Nanobody variants against bacterial acyl carrier protein

The starting design is a 122-residue nanobody that sits on a mostly helical surface of bacterial acyl carrier protein, using all three CDR loops and part of its framework. All structures and binding outcomes here come from computational prediction, and none has been measured in an experiment.

Target sequence: MSSVESVKIEVFSQISQQLENSSLIVTDDMPLIGGGSVLDSMKLVGLCLALEDKATEIGFDFDWTSDAAMSRSRSMFRTAGSLAAEFISQMESKI

Starting nanobody: DVQLVESGGGLVQPGGSLRLSCAASGFTISTNIMGWFRQAPGKEREFIGAIVASRDLRFYAVSVKGRFTISRDNSKNTLYLQMNSLRPEDTAVYYCAAGLRTPGMAGRERYWGQGTLVTVSS

In silico complex, binder last:
């Protein structure tokens, strides 16, 4: 399993831990915002805090609060896949 | 042990202002995620805003941005919602919510108050 794939699995694990329904399976196309979403905005904030902790363990700072990050937040939070891709993109640019 | 008690709801005219309070016990608001939600009759519960108190970061729904302000008083362990320029569509039961980190768990548990009714009468 590649280090990138293991990081993606970890991001999906963090999303899963925010879900109240433990039988839901996190997939790339799972919506994180909008009418089909299983998360409200308060849970999204909590998820991002958990991802900051994981990034620190890996050795980088995950940025979701700067003006640049907030301007792309609709794209980043569109799906579980897009959030994982953003996390990995930041990891690769900062290691 | 965890308790959230909202107060300050009532009847107000359109254009008016109201300040809601949420008294917290059993945990410290300054180290947790706190938020406000509302539910109008026949509608789903709607996110209003949240605060990450340790970072002084506030987030608001588009429908209330610029009109509502979240604040807190850590010495009273109390969260506030200042509502200005109220409209009839702001009529709802308003709920305080907390997202508490449980030691040994990555996720956060959600706790709710009982709600306080706000009626904006035209």
């Amino acid at each position: 399993m590649s280090s990138v794939e293991s990081v993606k699995i970890e991001v999906f694990s963090q999303i899963s831990q925010q879900l109240e329904n433990s039988s839901l399976i996190v997939t790339d196309d799972m919506p994180l915002i909008g009418g089909g979403s299983v998360l409200d905005s308060m849970k999204l904030v909590g998820l991002c805090l958990a991802l900051e902790d994981k990034a620190t363990e890996i050795g980088f700072d995950f940025d979701w609060t700067s003006d640049a990050a907030m301007s792309r937040s609709r794209s980043m939070f569109r799906t579980a896949g897009s959030l994982a891709a953003e996390f990995i993109s930041q990891m690769e640019s900062k290691i | 042990d965890v308790q959230l008690v909202e107060s300050g709801g009532g009847l107000v005219q359109p254009g008016g202002s109201l300040r809601l309070s949420c008294a917290a016990s059993g945990f410290t608001i300054s180290t947790n995620i706190m938020g406000w939600f509302r539910q109008a009759p026949g509608k789903e519960r709607e996110f209003i805003g949240a605060i990450v108190a340790s970072r002084d970061l506030r987030f608001y729904a588009v429908s209330v941005k610029g009109r509502f302000t979240i604040s807190r008083d850590n010495s009273k362990n109390t969260l506030y919602l200042q509502m200005n320029s109220l409209r009839p569509e702001d009529t709802a039961v308003y709920y305080c919510a907390a997202g508490l980190r449980t030691p040994g768990m990555a996720g956060r548990e959600r706790y709710w108050g009982q709600g306080t009714l706000v009626t904006v009468s035209s």

Residues are numbered sequentially along each chain, without an antibody numbering scheme. The nanobody's I33, F37, A97 and R110 gather around the target's M42. Binder F47 rests on target S41, F59 on V45 and W64, L57 on T65, and A106 on Q17. Three binder arginines, R55, R101 and R110, form salt bridges with the target's E52, D53 and D40, respectively. Each variant is compared with the reference, the best design up to that point.

1. What does R110L do in CDR3, where the arginine pairs with target D40 and lies against M42? Prediction: binding is reduced, and the starting design remains the reference. The variant cannot be placed on the target with confidence. Leucine is hydrophobic enough to suit a methionine but offers nothing to a carboxylate, so losing the charge pair is a likely cause.

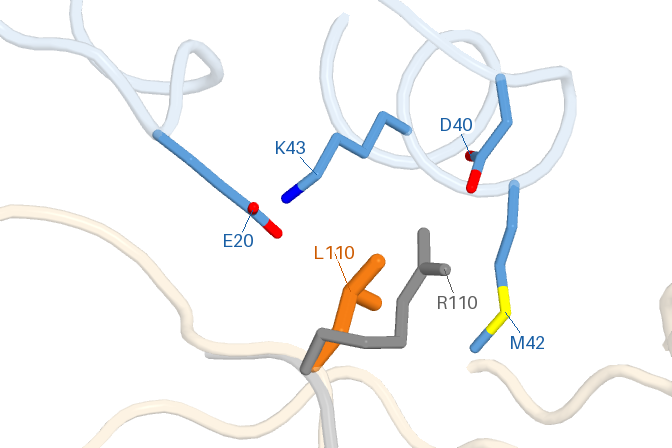
R110L is overlaid on the reference pose near target D40, M42 and K43, with the old side chain gray, the new one orange and target residues blue. Only one of the repeated predictions is pictured each time, with dashes for its possible hydrogen bonds; a bond that most other predictions lack is treated as absent in the text.

2. A97, at the base of CDR3, touches target M42. How does A97V fare? Prediction: the mutation is deleterious and is not kept. No reliable pose emerges. Valine adds two methyl groups close to the backbone, which may crowd the space that M42 occupies.

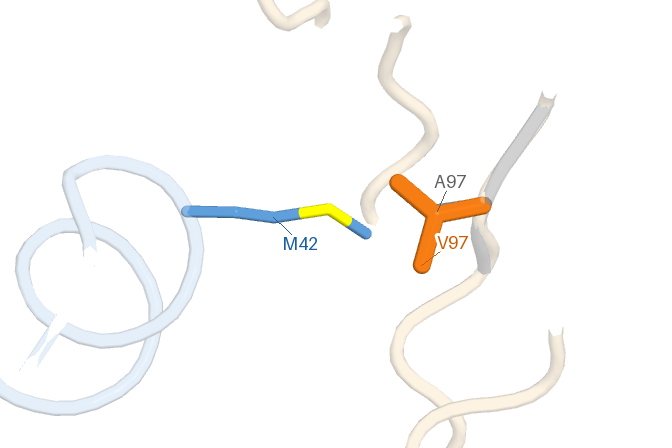
A97V is overlaid on the reference pose beside target M42.

3. R108 in CDR3 only grazes target G46 and L49. What follows from R108G? Prediction: binding is improved, and this variant becomes the reference. The glycine has no steady contact, but binder R101 now meets target L49, and the backbones of G104 and A106 hydrogen-bond to target D53 and Q14. Binder L57 leaves T65. Removing the arginine may let the rest of CDR3 settle differently.

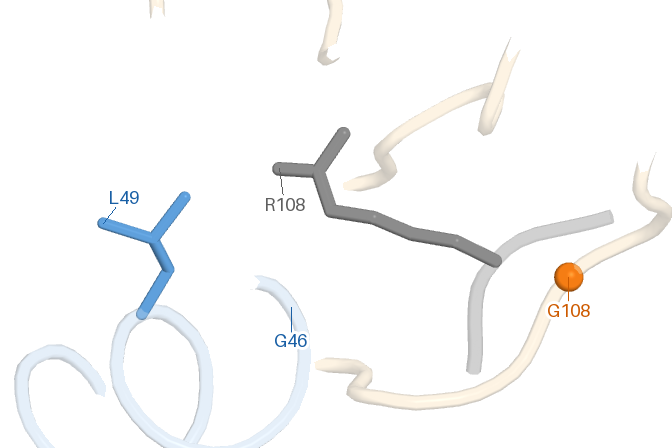
R108G is shown with target G46 and L49.

4. What about G104V, at a CDR3 glycine whose backbone hydrogen-bonds to target D53? Prediction: binding is greatly reduced, so the glycine stays. The model finds no dependable arrangement for the complex. Glycine can adopt backbone angles that a branched residue resists, and the loop may need that freedom here.

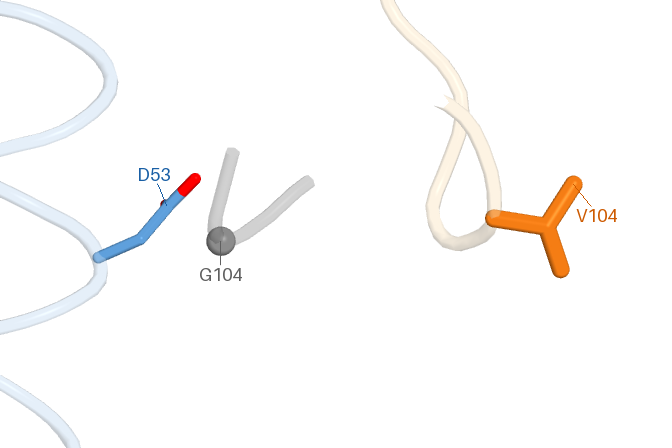
G104V is overlaid on the reference pose near target D53.

5. How does A97L compare with the alanine that rests against target M42? Prediction: leucine is strongly deleterious and is dropped. Its placement is too uncertain to read contacts from. With both valine and leucine disfavored, the simplest inference is that this position has room for only a small side chain.

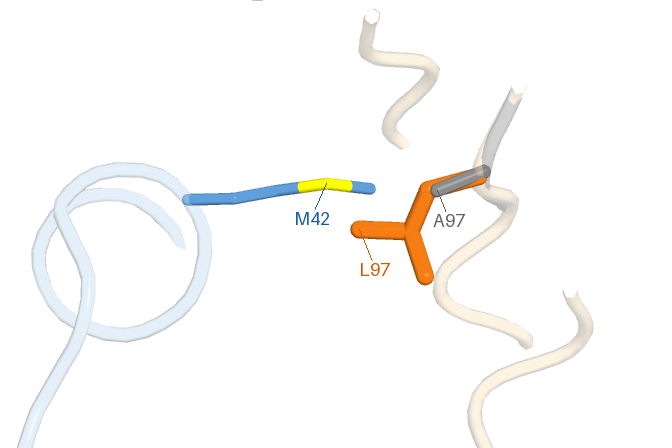
A97L is overlaid on the reference pose next to target M42.

6. R101 in CDR3 lies along target L49 and forms a salt bridge with D53. What happens with R101M? Prediction: the mutation weakens binding, and the reference stands. The resulting pose is uncertain. Methionine preserves a long, flexible chain but has no charge, which suggests that the pairing with D53 matters.

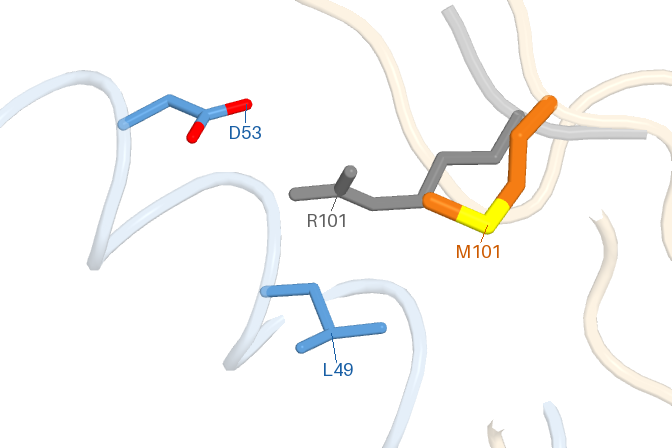
R101M is shown with target L49 and D53.

7. In CDR3, P103 brushes target D53, A106 contacts Q14, Q18 and L47, and the G107 backbone hydrogen-bonds to Q17. What does P103R/A106S/G107L do? Prediction: binding is essentially unchanged, and the set is not adopted. R103 only skims target D53 and T56, S106 hydrogen-bonds to Q14, and L107 meets M42 and K43 while its backbone bonds to Q18. Binder R110 also ends up near the like charge of K43. Gains and costs may cancel, but the individual effects cannot be separated.

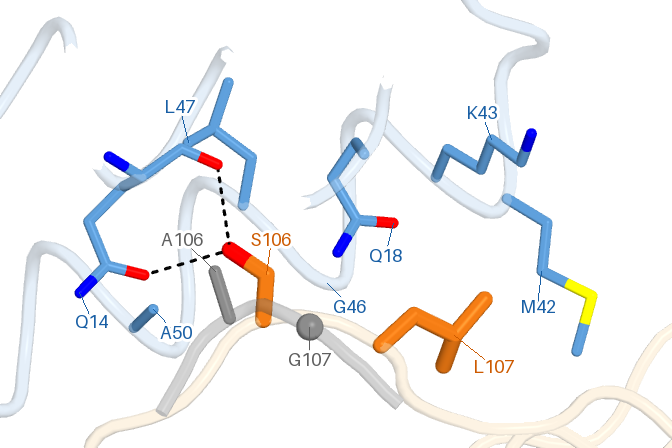
A106S and G107L are shown with target residues including Q14, Q18, M42 and K43.

8. G99 in CDR3 makes only glancing contact with target M42. What is the effect of G99D? Prediction: the mutation is beneficial and joins the reference. The aspartate fits against target M42 and K43 and forms a salt bridge with the lysine, which now also lies near binder R110. The contacts that R101, G104 and A106 gained in variant 3 disappear. Added packing and a negative charge beside K43 plausibly outweigh those losses.

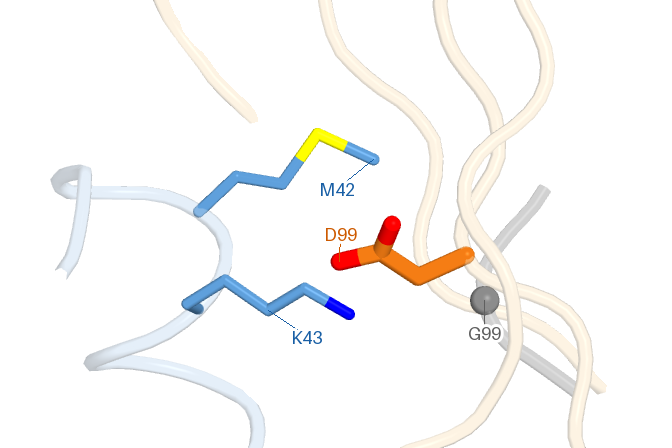
G99D is shown with target M42 and K43.

9. F59 in CDR2 covers target V45 and W64, G108 lightly touches K43, and R110 engages D40 and M42. Where does F59G/G108A/R110K lead? Prediction: binding is sharply reduced, and none of the three is retained. No trustworthy pose is available. Removing the aromatic ring and shortening the partner of D40 could each be costly, but this variant cannot assign the blame.

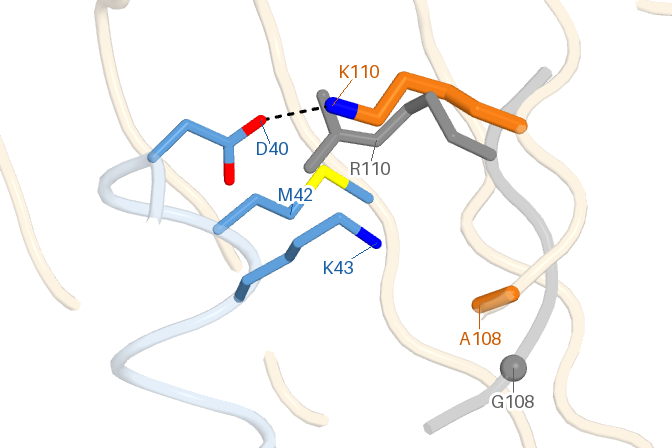
R110K and G108A are shown with target D40, M42 and K43.

10. Does G108K matter, given that the glycine scarcely reaches target K43? Prediction: it is neutral, and the reference keeps glycine. The lysine finds no lasting partner. Binder R101 regains target L49 and R110 leans on K43, while D99 loses its salt bridge. Position 108 can apparently hold a long cation, so size or charge alone does not explain variant 3, and the D99 bridge seems exchangeable for other contacts.

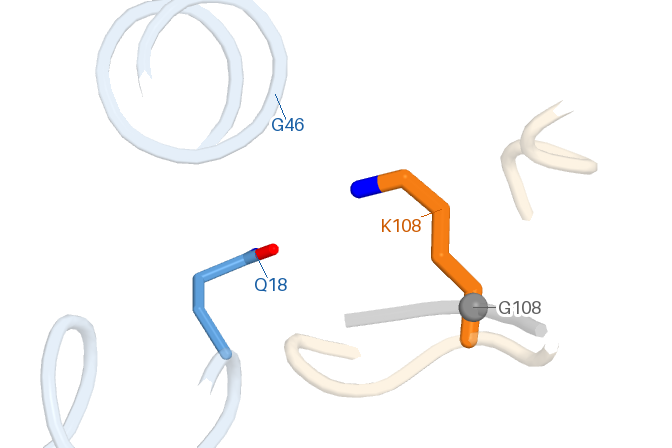
G108K is shown with target Q18 and G46.

11. F59Y adds a hydroxyl to the ring that lies on target V45 and W64. What does that change? Prediction: tyrosine weakens binding, so phenylalanine remains. The new ring keeps V45 but loses W64. A polar tip may fit this hydrophobic patch poorly and shift the ring away from the tryptophan.

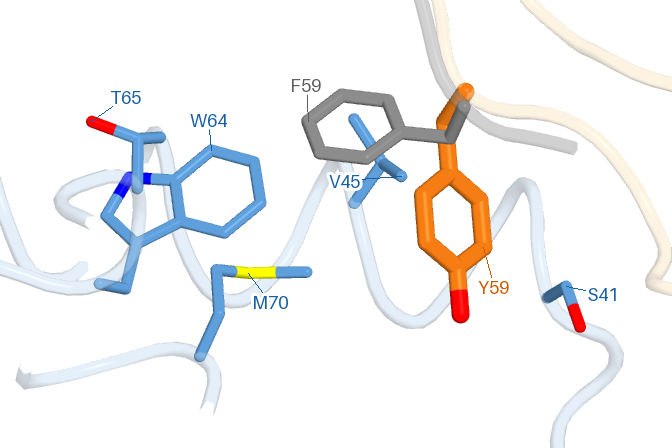
F59Y is shown with target residues including V45, W64 and M70.

12. G107 now sits at the fringe of target Q17, Q18 and K43. What comes of G107Y? Prediction: the mutation strengthens binding and is carried forward. The tyrosine rests on target Q17, while binder L57 gains contact with W64 and A106 with A50. The benefit may come from covering more surface, both directly and through small shifts elsewhere.

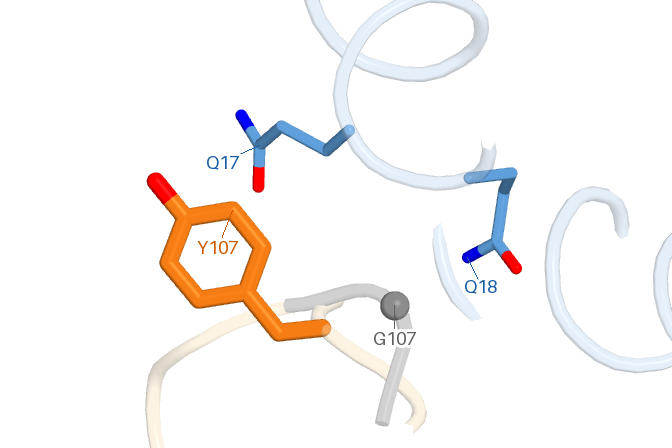
G107Y is shown with target Q17 and Q18.

13. M105 in CDR3 has no consistent contact with the target. How does M105T fare? Prediction: binding is about the same, and methionine stays. Threonine just reaches target Q17. Neither side chain engages the target much, which probably explains the indifference.

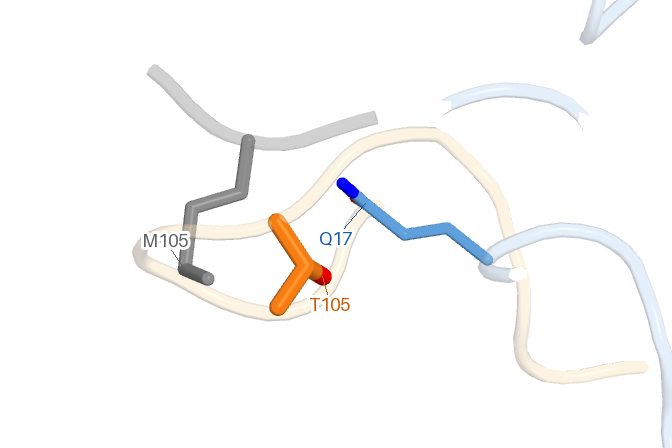
M105T is shown with target Q17.

14. I33 in CDR1 nestles against target M42, V45 and L49. What does the larger ring of I33F do there? Prediction: it greatly weakens binding and is discarded. Phenylalanine keeps M42 and V45 but trades L49 for G46, and the binder's L57 and A106 lose their contacts with W64 and A50. The ring probably fits poorly enough to shift the nanobody, so shape seems to count as well as hydrophobicity.

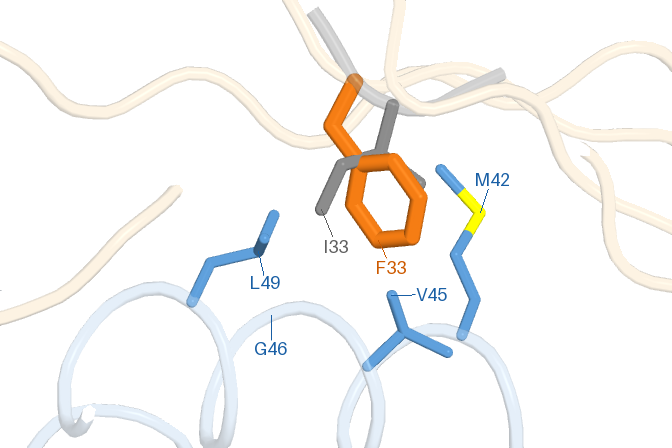
I33F is shown with target M42, V45, G46 and L49.

15. A106 touches target A50, and its backbone hydrogen-bonds to Q18. What happens when A106G removes its methyl group? Prediction: the change is neutral, and the reference is left as it is. Glycine has only faint contact with target Q17 and A50. The alanine's interactions appear to contribute little overall.

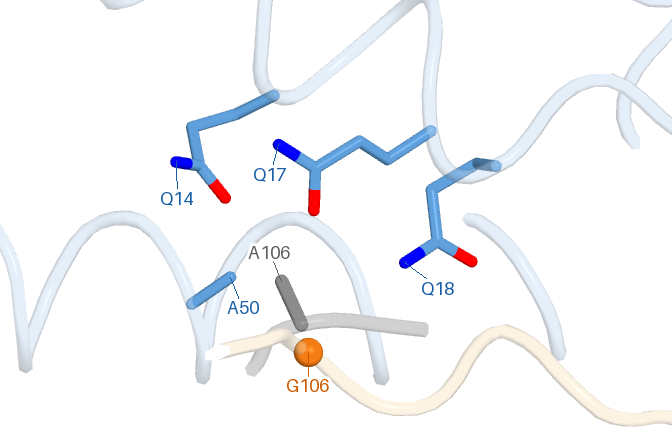
A106G is shown with target Q14, Q17, Q18 and A50.

16. Binder A53 in CDR2 has no stable target contact, A106 meets target Q18 and A50, and Y107 lies on Q17. What does A53V/A106G/Y107T bring? Prediction: binding is improved, and all three mutations enter the reference. T107 hydrogen-bonds to target Q18, while V53 and G106 make no persistent contacts. That bond is a plausible contributor, and A106G alone is predicted to be neutral, but an indirect effect of the valine or of the combination cannot be excluded.

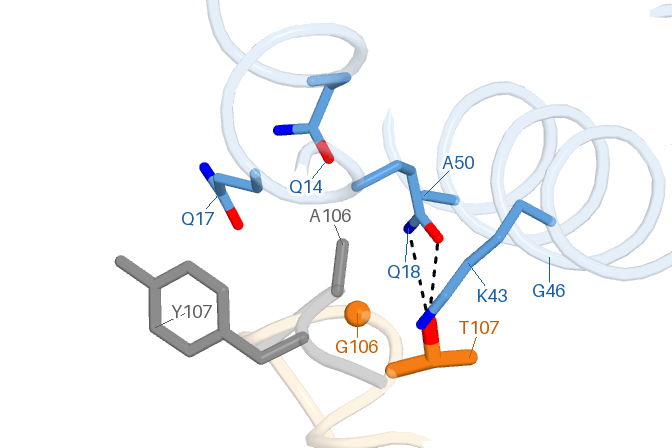
Y107T and A106G are shown with target residues including Q17, Q18 and A50.

17. R110 bridges to target D40 and lies against M42 and K43, despite sharing the lysine's charge. What is the result of R110Q? Prediction: the mutation is strongly deleterious, and arginine is retained. Glutamine hydrogen-bonds to D40 and still touches K43, but leaves M42. The binder also loses the D99 salt bridge and the T107 hydrogen bond, with T107 resting on target Q17 instead. As with leucine, an uncharged residue seems unable to stand in for arginine.

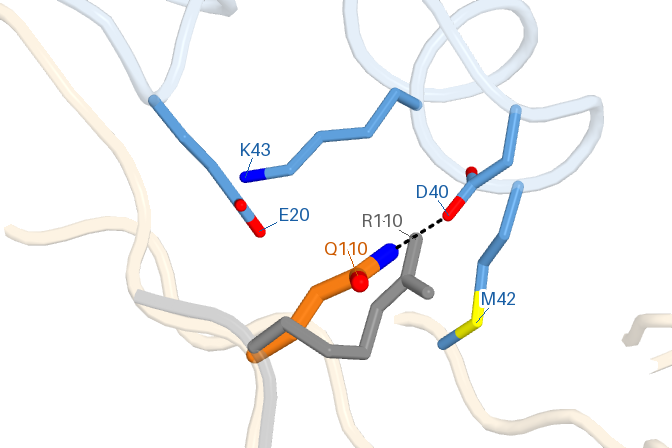
R110Q is shown with target E20, D40, M42 and K43.

18. What happens when F59L puts an aliphatic side chain in place of the ring spanning target V45 and W64? Prediction: binding is reduced, and the reference holds. Leucine keeps W64 but loses V45, the reverse of tyrosine. Of the residues tried, only phenylalanine appears to have the shape to reach both.

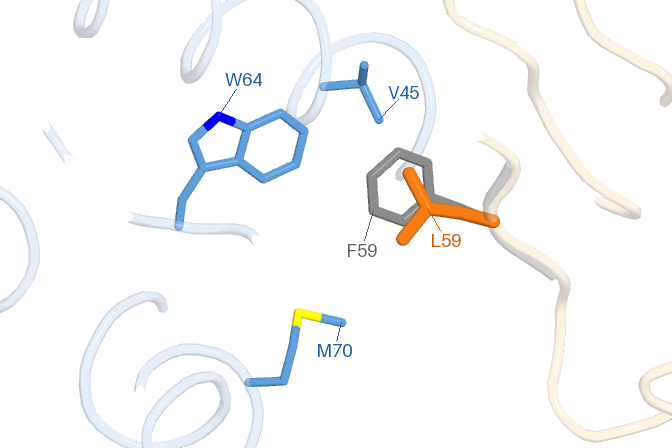
F59L is shown with target V45, W64 and M70.

The best design overall is variant 16, whose predicted binding is greatly improved over the start and whose interface is modelled with confidence. Relative to the starting nanobody, it carries A53V/G99D/A106G/G107T/R108G.

Final nanobody: DVQLVESGGGLVQPGGSLRLSCAASGFTISTNIMGWFRQAPGKEREFIGAIVVSRDLRFYAVSVKGRFTISRDNSKNTLYLQMNSLRPEDTAVYYCAADLRTPGMGTGERYWGQGTLVTVSS

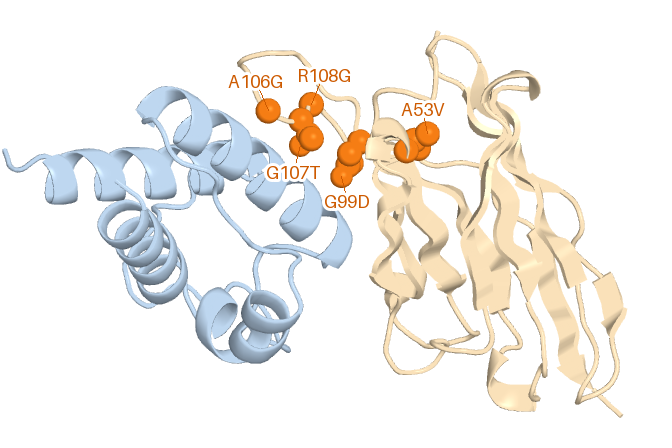
The whole final complex is shown with the target pale blue, the binder pale orange and the side chains that differ from the start as orange spheres.

What does this target want from a binder? The predictions favor a closely fitted hydrophobic surface over its M42, V45, L49 and W64. On the nanobody, that means isoleucine at 33, a small alanine at 97 and phenylalanine at 59. Binder F37, F47, V52 and L57 add to this surface, although no variant tests them.

Around that center, the predictions favor complementary charges: arginine at binder 110 for target D40, arginine at 101 for D53, and aspartate at 99 beside K43. The untested R55 pairs with target E52. Within CDR3, they favor glycine at 104, glycine over arginine at 108, where lysine is also tolerated, and a residue at 107 that engages target Q17 or Q18. Positions 105 and 106 accept the changes tried. The changes to avoid, by these predictions, are extra bulk at 33, 97 or 104, loss of the positive charge at 101 or 110, and a replacement at 59 that reaches only one of its two partners.